# A Minibinder for a MarR-Type Protein, Side Chain by Side Chain

Let us begin with a tryptophan. It sits in a loop of our target, with a histidine close by on either side, and its broad indole ring is the most distinctive feature of the site. The target is an HTH marR-type domain-containing protein from Actinomycetes, and facing it is a helical minibinder of 63 residues.

Here is the target: MPIPERLGSHLKRAEQALNAAKQAALRPAHLTVSQYAALLYLSQNPGISAAALARACAVTPPTMNTVLKNLQENGLIERTPHEWHRNILETRLTEKGARVLADGDARAVRVERGLAAEFSDEERETLIALLGRCIGFLETARRDD

And here is the starting binder: SQKEIVIQFFSIMEALQTKVPEANRPRGQKIADRMADLLLAVGEEGLTQKDVDIFLNLYKELQ

Every structure and every effect on binding we discuss is computed by a predictive model, not measured.

At the start, the binder's second helix supplies most of the contacts. Its I31, R34, L38 and V42 lie along the target loop that holds H82, W84, H85, N87 and I88, as do D51, F55 and L58 from the third helix. Binder D33 and D37 meet the target helix bearing A50, A51 and R55, while binder L40 reaches target P61, P62 and N65. Each candidate makes one or two replacements in the running best and is compared with it.

## Along the second helix

Our first candidate carries L40F, and it ranks about the same as the starting design. The leucine rests against target P61, P62 and N65, whereas the phenylalanine keeps P62 and N65 and gives up P61. This helical surface seems to accept either hydrophobic shape. The starting design remains the running best.

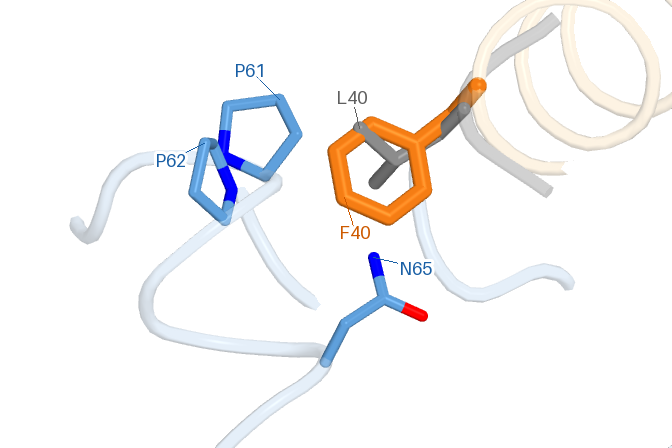
L40F beside target P61, P62 and N65, with the old side chain in gray, the new one in orange and target residues in blue. These views use one predicted model apiece and draw its polar contacts as dashes; the text follows the consensus of the predictions, so the two can differ.

Next comes R34Y, which is predicted to strengthen binding. The arginine lies among target S49, H82, W84 and I88 and forms a hydrogen bond to the backbone of G47. Tyrosine preserves all of this, although binder L40 loses its contact with target N65. Since the partners of position 34 are unchanged, we may infer that a rigid aromatic ring suits them better than a flexible, charged chain. We carry R34Y forward.

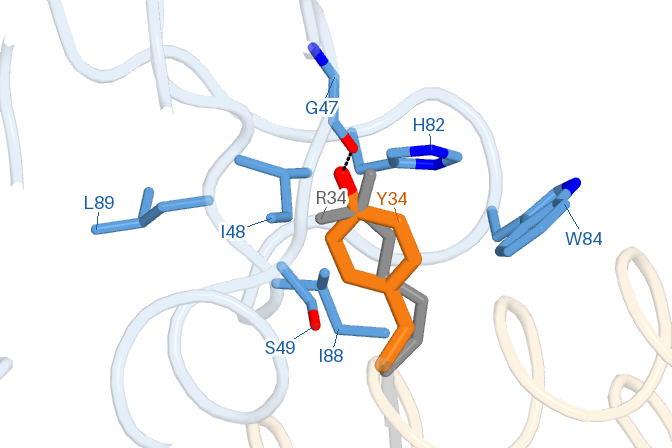
R34Y among target G47, S49, H82, W84 and I88.

Now we pair K30M with L40F, and the candidate ranks better. At position 30, lysine only grazes target P46 and G47, while methionine brushes W84 instead. At position 40, a leucine that by now rests only on target P61 gives way to a ring against P62 and N65. Binder D33 also gains contact with target A52. L40F made no clear difference earlier, but that was before R34Y, so we cannot assign the credit. Both replacements join the running best.

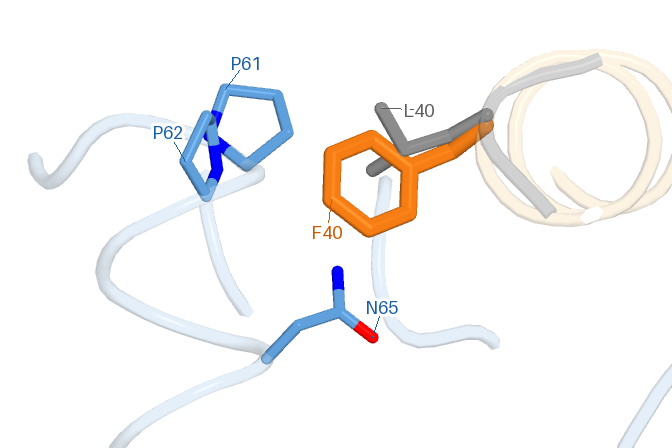
L40F, one replacement of the pair, with target P61, P62 and N65.

With I31F, binding is predicted to weaken greatly. Isoleucine lies against target W84, and so does phenylalanine, so the contacts do not explain the loss. Perhaps the larger ring is hard to fit among the other binder side chains around the tryptophan. We keep the isoleucine.

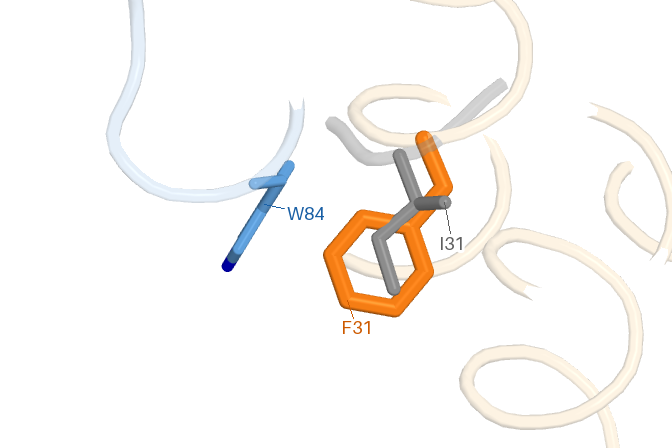
I31F next to target W84.

## The backbone at A50 and A51, and the loop at N87

The replacement D37T is predicted to be very damaging. Binder D37 sits against target S49 and A50 and hydrogen-bonds to the backbone of A50 and A51. Those two residues begin a helix, where exposed amide groups and the helix dipole generally favor a negative charge. Threonine is neutral and has less reach, and with it the binder can no longer be placed reliably on the target.

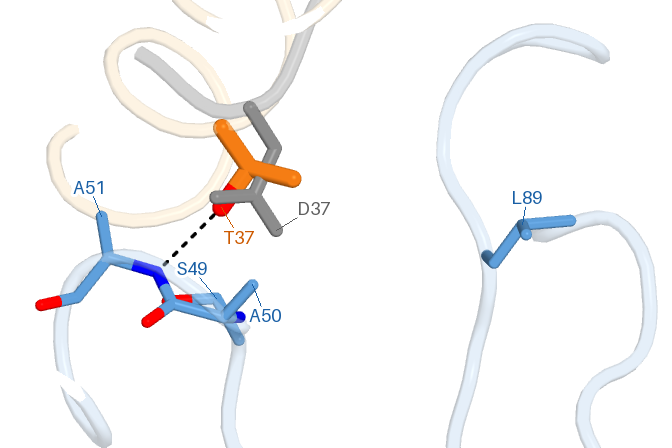
D37T facing target S49, A50 and A51.

Further along the second helix, V42A ranks worse. Valine leans on target N87, but alanine finds no lasting partner, and binder L38 also loses its contact with target I88. The branched valine probably helps seat this part of the helix against the loop, so it stays.

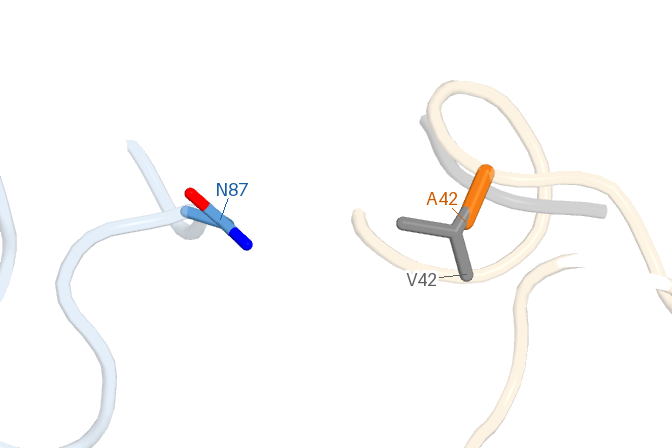
V42A beside target N87.

Back at position 37, the D37Q candidate ranks far worse. Where aspartate holds the backbone of target A50 and A51, glutamine leaves the whole arrangement uncertain. Glutamine can form hydrogen bonds, but it is longer and uncharged, which suggests that polarity alone is not enough here.

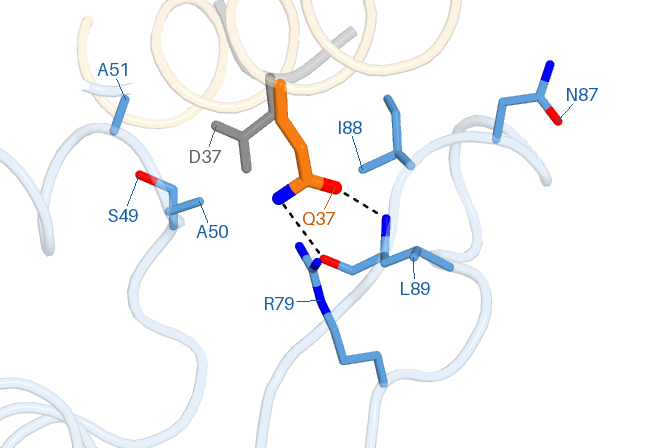
D37Q with target S49, A50, A51 and nearby residues, including R79 and L89.

Together, A41K and L58I are predicted to be very harmful. On the second helix, alanine scarcely reaches target N87, while lysine lies against it. On the third, leucine and isoleucine both contact target W84. No lost contact accounts for the result. The lysine's bulk or charge could be responsible, as could isoleucine's branching near the backbone, and this candidate cannot separate them.

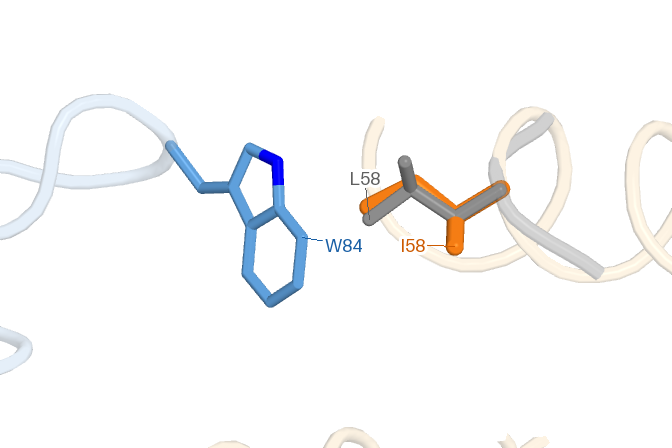
L58I, one replacement of the pair, against target W84.

## Around W84 and across to R55

When I31N is combined with I54M, predicted binding weakens sharply. In the running best, I31 rests on target W84, and I54 on the third helix just skims W84 and H85. The candidate has no dependable placement from which to read new contacts. Putting a polar amide in place of a hydrophobic neighbor of the indole is a plausible cost, though the methionine may contribute too.

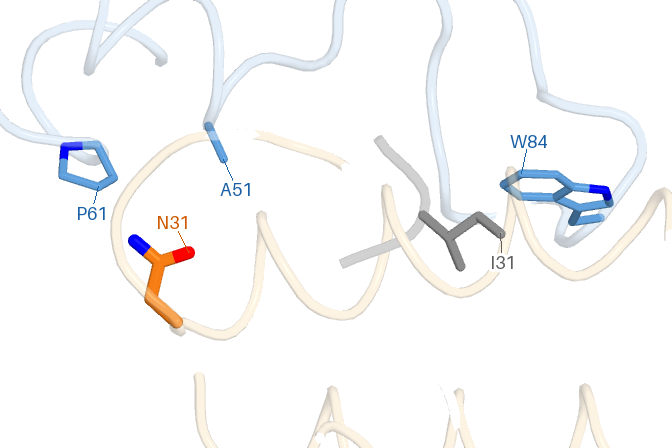
I31N laid onto the earlier design's pose, with target W84, A51 and P61.

The pair M30K and V42T ranks worse. Methionine's light touch on target W84 disappears with the return to lysine, which has no consistent partner. Threonine has roughly valine's shape, with a hydroxyl in place of a methyl, yet it only grazes the target N87 that valine rests on. Both positions become more polar and less engaged, and either could matter.

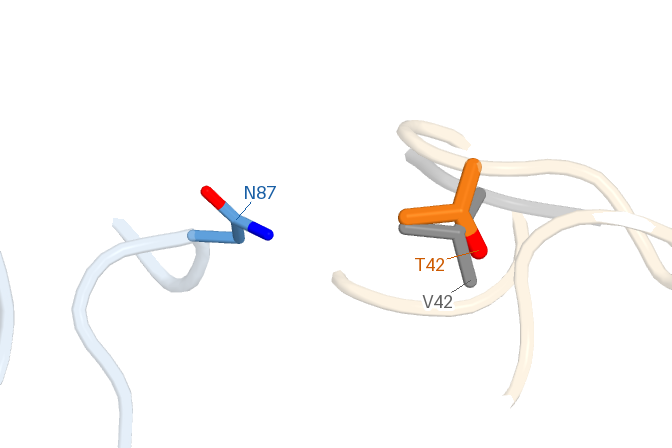
V42T, one replacement of the pair, near target N87.

Then we have D37H, predicted to weaken binding severely. The model finds no convincing way to seat this binder, so we see no substitute for aspartate's bonds to target A50 and A51. Histidine is bulky and mostly neutral. Taken with threonine and glutamine, it suggests that the start of this target helix calls for a compact, negatively charged group.

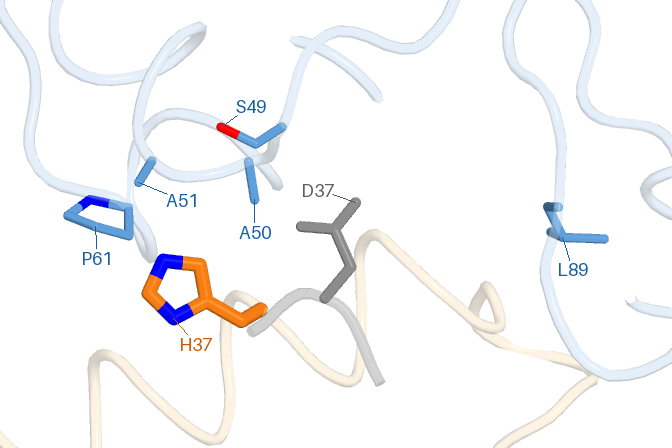
D37H beside target S49, A50, A51, P61 and L89.

A candidate with M30R and Y34Q ranks far worse. Beforehand, methionine brushes target W84, and tyrosine nestles among S49, H82, W84 and I88 while bonding to the G47 backbone. Afterward, the binder's position is in doubt. Losing the ring may leave that space poorly filled, but a new charge arrives at position 30 at the same time, so the cause is unresolved.

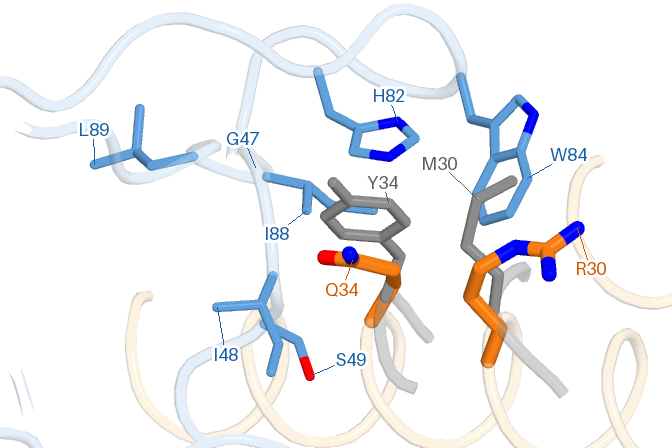
Y34Q and M30R with target G47, S49, H82, W84 and I88.

On its own, D33M is predicted to be highly damaging. The aspartate touches target A52 and forms a salt bridge with target R55. Methionine cannot pair with that charge, and no trustworthy complex emerges. The likely lesson is that extra hydrophobic surface does not compensate for the ion pair.

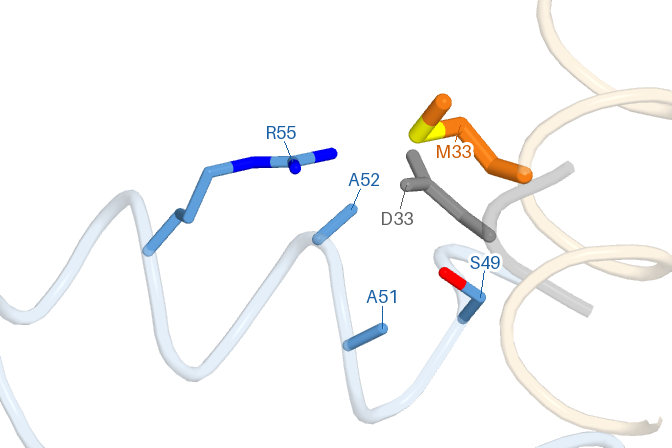
D33M facing target A51, A52 and R55.

Combining Q29D with D37T gives a candidate that ranks far worse. Binder Q29 lies at the fringe of target R55, so an acid there could in principle attract the arginine. But the aspartate that bonds to target A50 and A51 is gone, and the binder again lacks a reliable placement. D37T alone was enough to do that, so all we learn about Q29D is that it offers no rescue.

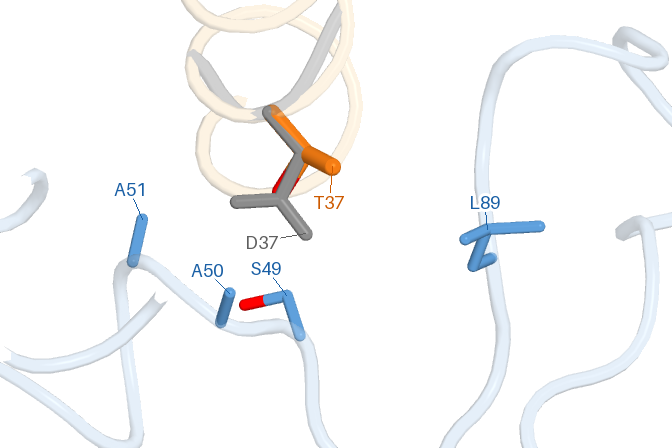
D37T laid onto the earlier design's pose, with target S49, A50, A51 and L89.

## The loop from H82 to I88 and its neighbors

Our running best still carries K30M, R34Y and L40F. Adding L38F and I54L is predicted to be harmful. Phenylalanine keeps leucine's contacts with target H85 and I88 and adds N87, while position 54 goes from skimming target W84 and H85 to resting against them. These fuller contacts do not explain the decline, although crowding against the loop is one possibility.

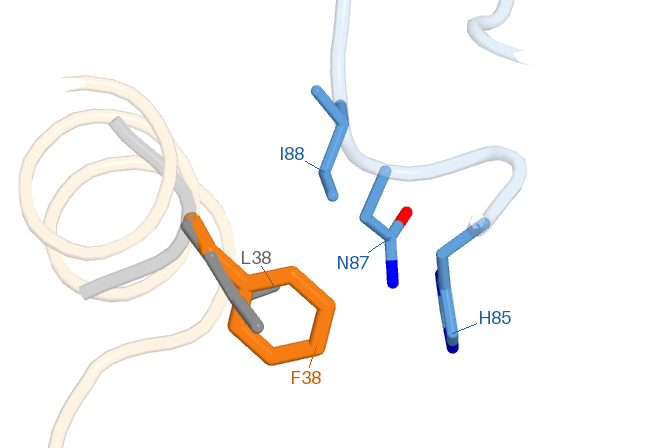
L38F, one replacement of the pair, with target H85, N87 and I88.

With L38Q and A41N, the design ranks far worse. Leucine covers target H85 and I88, and alanine sits just within reach of N87. Once both become amides, the model cannot settle on how the proteins meet. Target I88 may need a nonpolar partner, or position 41 may have little room, but neither replacement is tested alone.

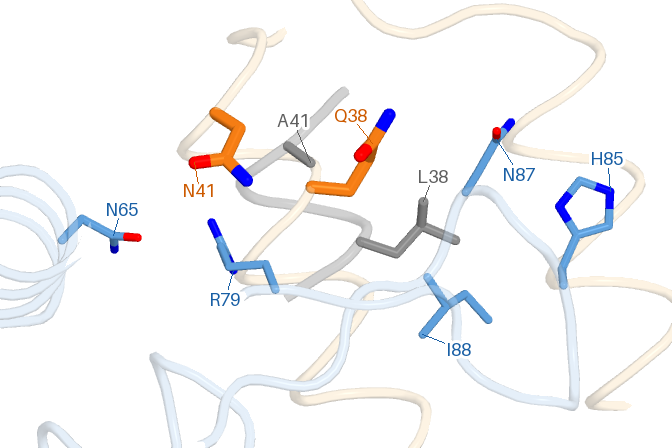
L38Q and A41N near target H85, N87 and I88.

Now take Y34F, which is predicted to strengthen binding greatly. Removing the hydroxyl gives up the hydrogen bond to the backbone of target G47. The ring keeps S49, H82, W84 and I88 and gains I48, and binder M30 now settles against target W84. A buried hydroxyl has to repay the cost of leaving water, and it can restrict where a ring sits. Perhaps, then, close packing is worth more here than the bond that arginine and tyrosine both made. This candidate becomes the running best.

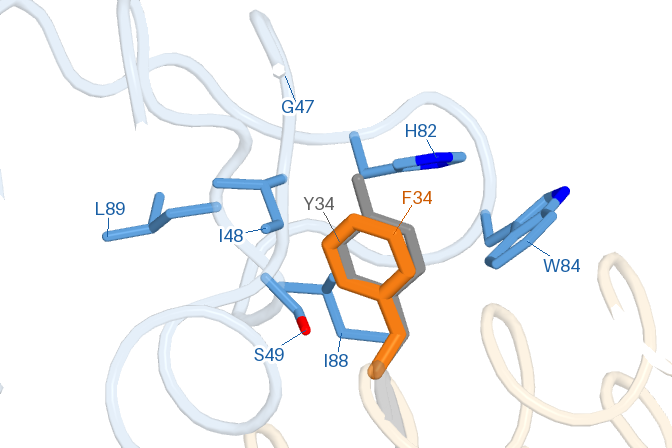
Y34F among target G47, I48, S49, H82, W84 and I88.

From there, D33E with D51E is predicted to be very harmful. Binder D33 touches target A52 and pairs with R55, while D51 on the third helix hydrogen-bonds to target H85. Each glutamate keeps the charge and adds just one methylene, yet the modelled complex becomes unreliable. Reach and geometry apparently matter at one or both positions, and we keep the aspartates.

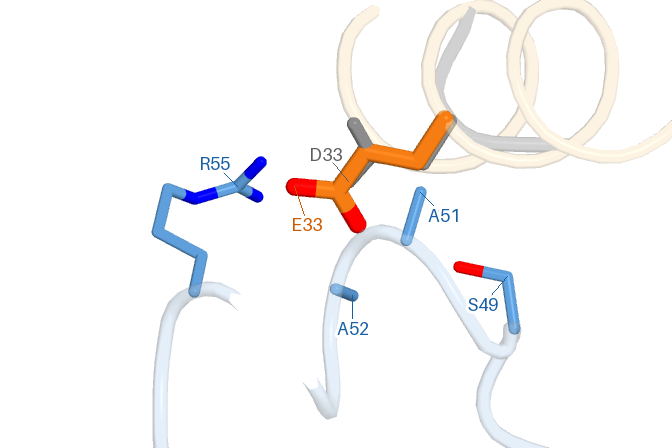
D33E laid onto the earlier design's pose, with target A51, A52 and R55.

## The interface as a whole

The best design overall is the Y34F candidate, which differs from the start by K30M, R34F and L40F. It ranks far better than the starting binder, and its interface is predicted with confidence.

Here is its sequence: SQKEIVIQFFSIMEALQTKVPEANRPRGQMIADFMADLLFAVGEEGLTQKDVDIFLNLYKELQ

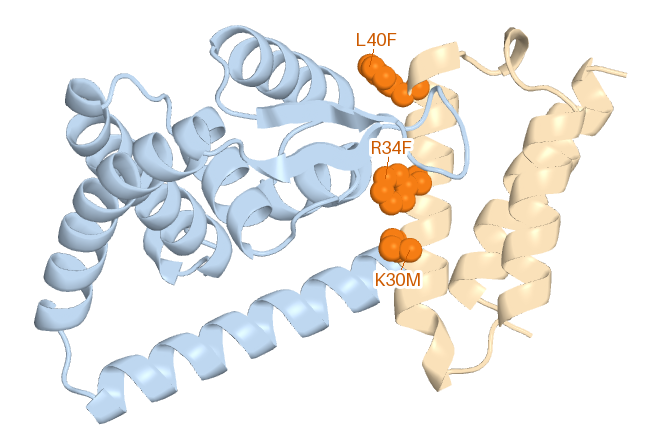
The whole final complex, with the target in pale blue, the binder in pale orange and the side chains that differ from the start as orange spheres.

So what does this target want from a binder? Around its W84 and I88, the predictions favor closely fitted hydrophobic side chains. Phenylalanine is the best of those tried at binder position 34, and it is accompanied by M30, I31 and L58 on the tryptophan and by L38 and F55 on the isoleucine, though F55 was never varied. Valine is preferred to alanine at position 42, against target N87, while position 40 appears to accept leucine or phenylalanine.

The predictions also favor short acidic side chains at the polar contacts: binder D37 at the backbone of target A50 and A51, and binder D33 opposite target R55. Binder D51, at target H85, seems worth keeping too, although it was only changed in a pair.

They argue against neutral residues at 33 and 37, against lengthening the acids at 33 and 51 together, and against phenylalanine at 31. More tentatively, since the evidence comes from paired replacements, they discourage polar side chains in the hydrophobic cluster and extra bulk at 38 and 41, even where that bulk touches more of the target.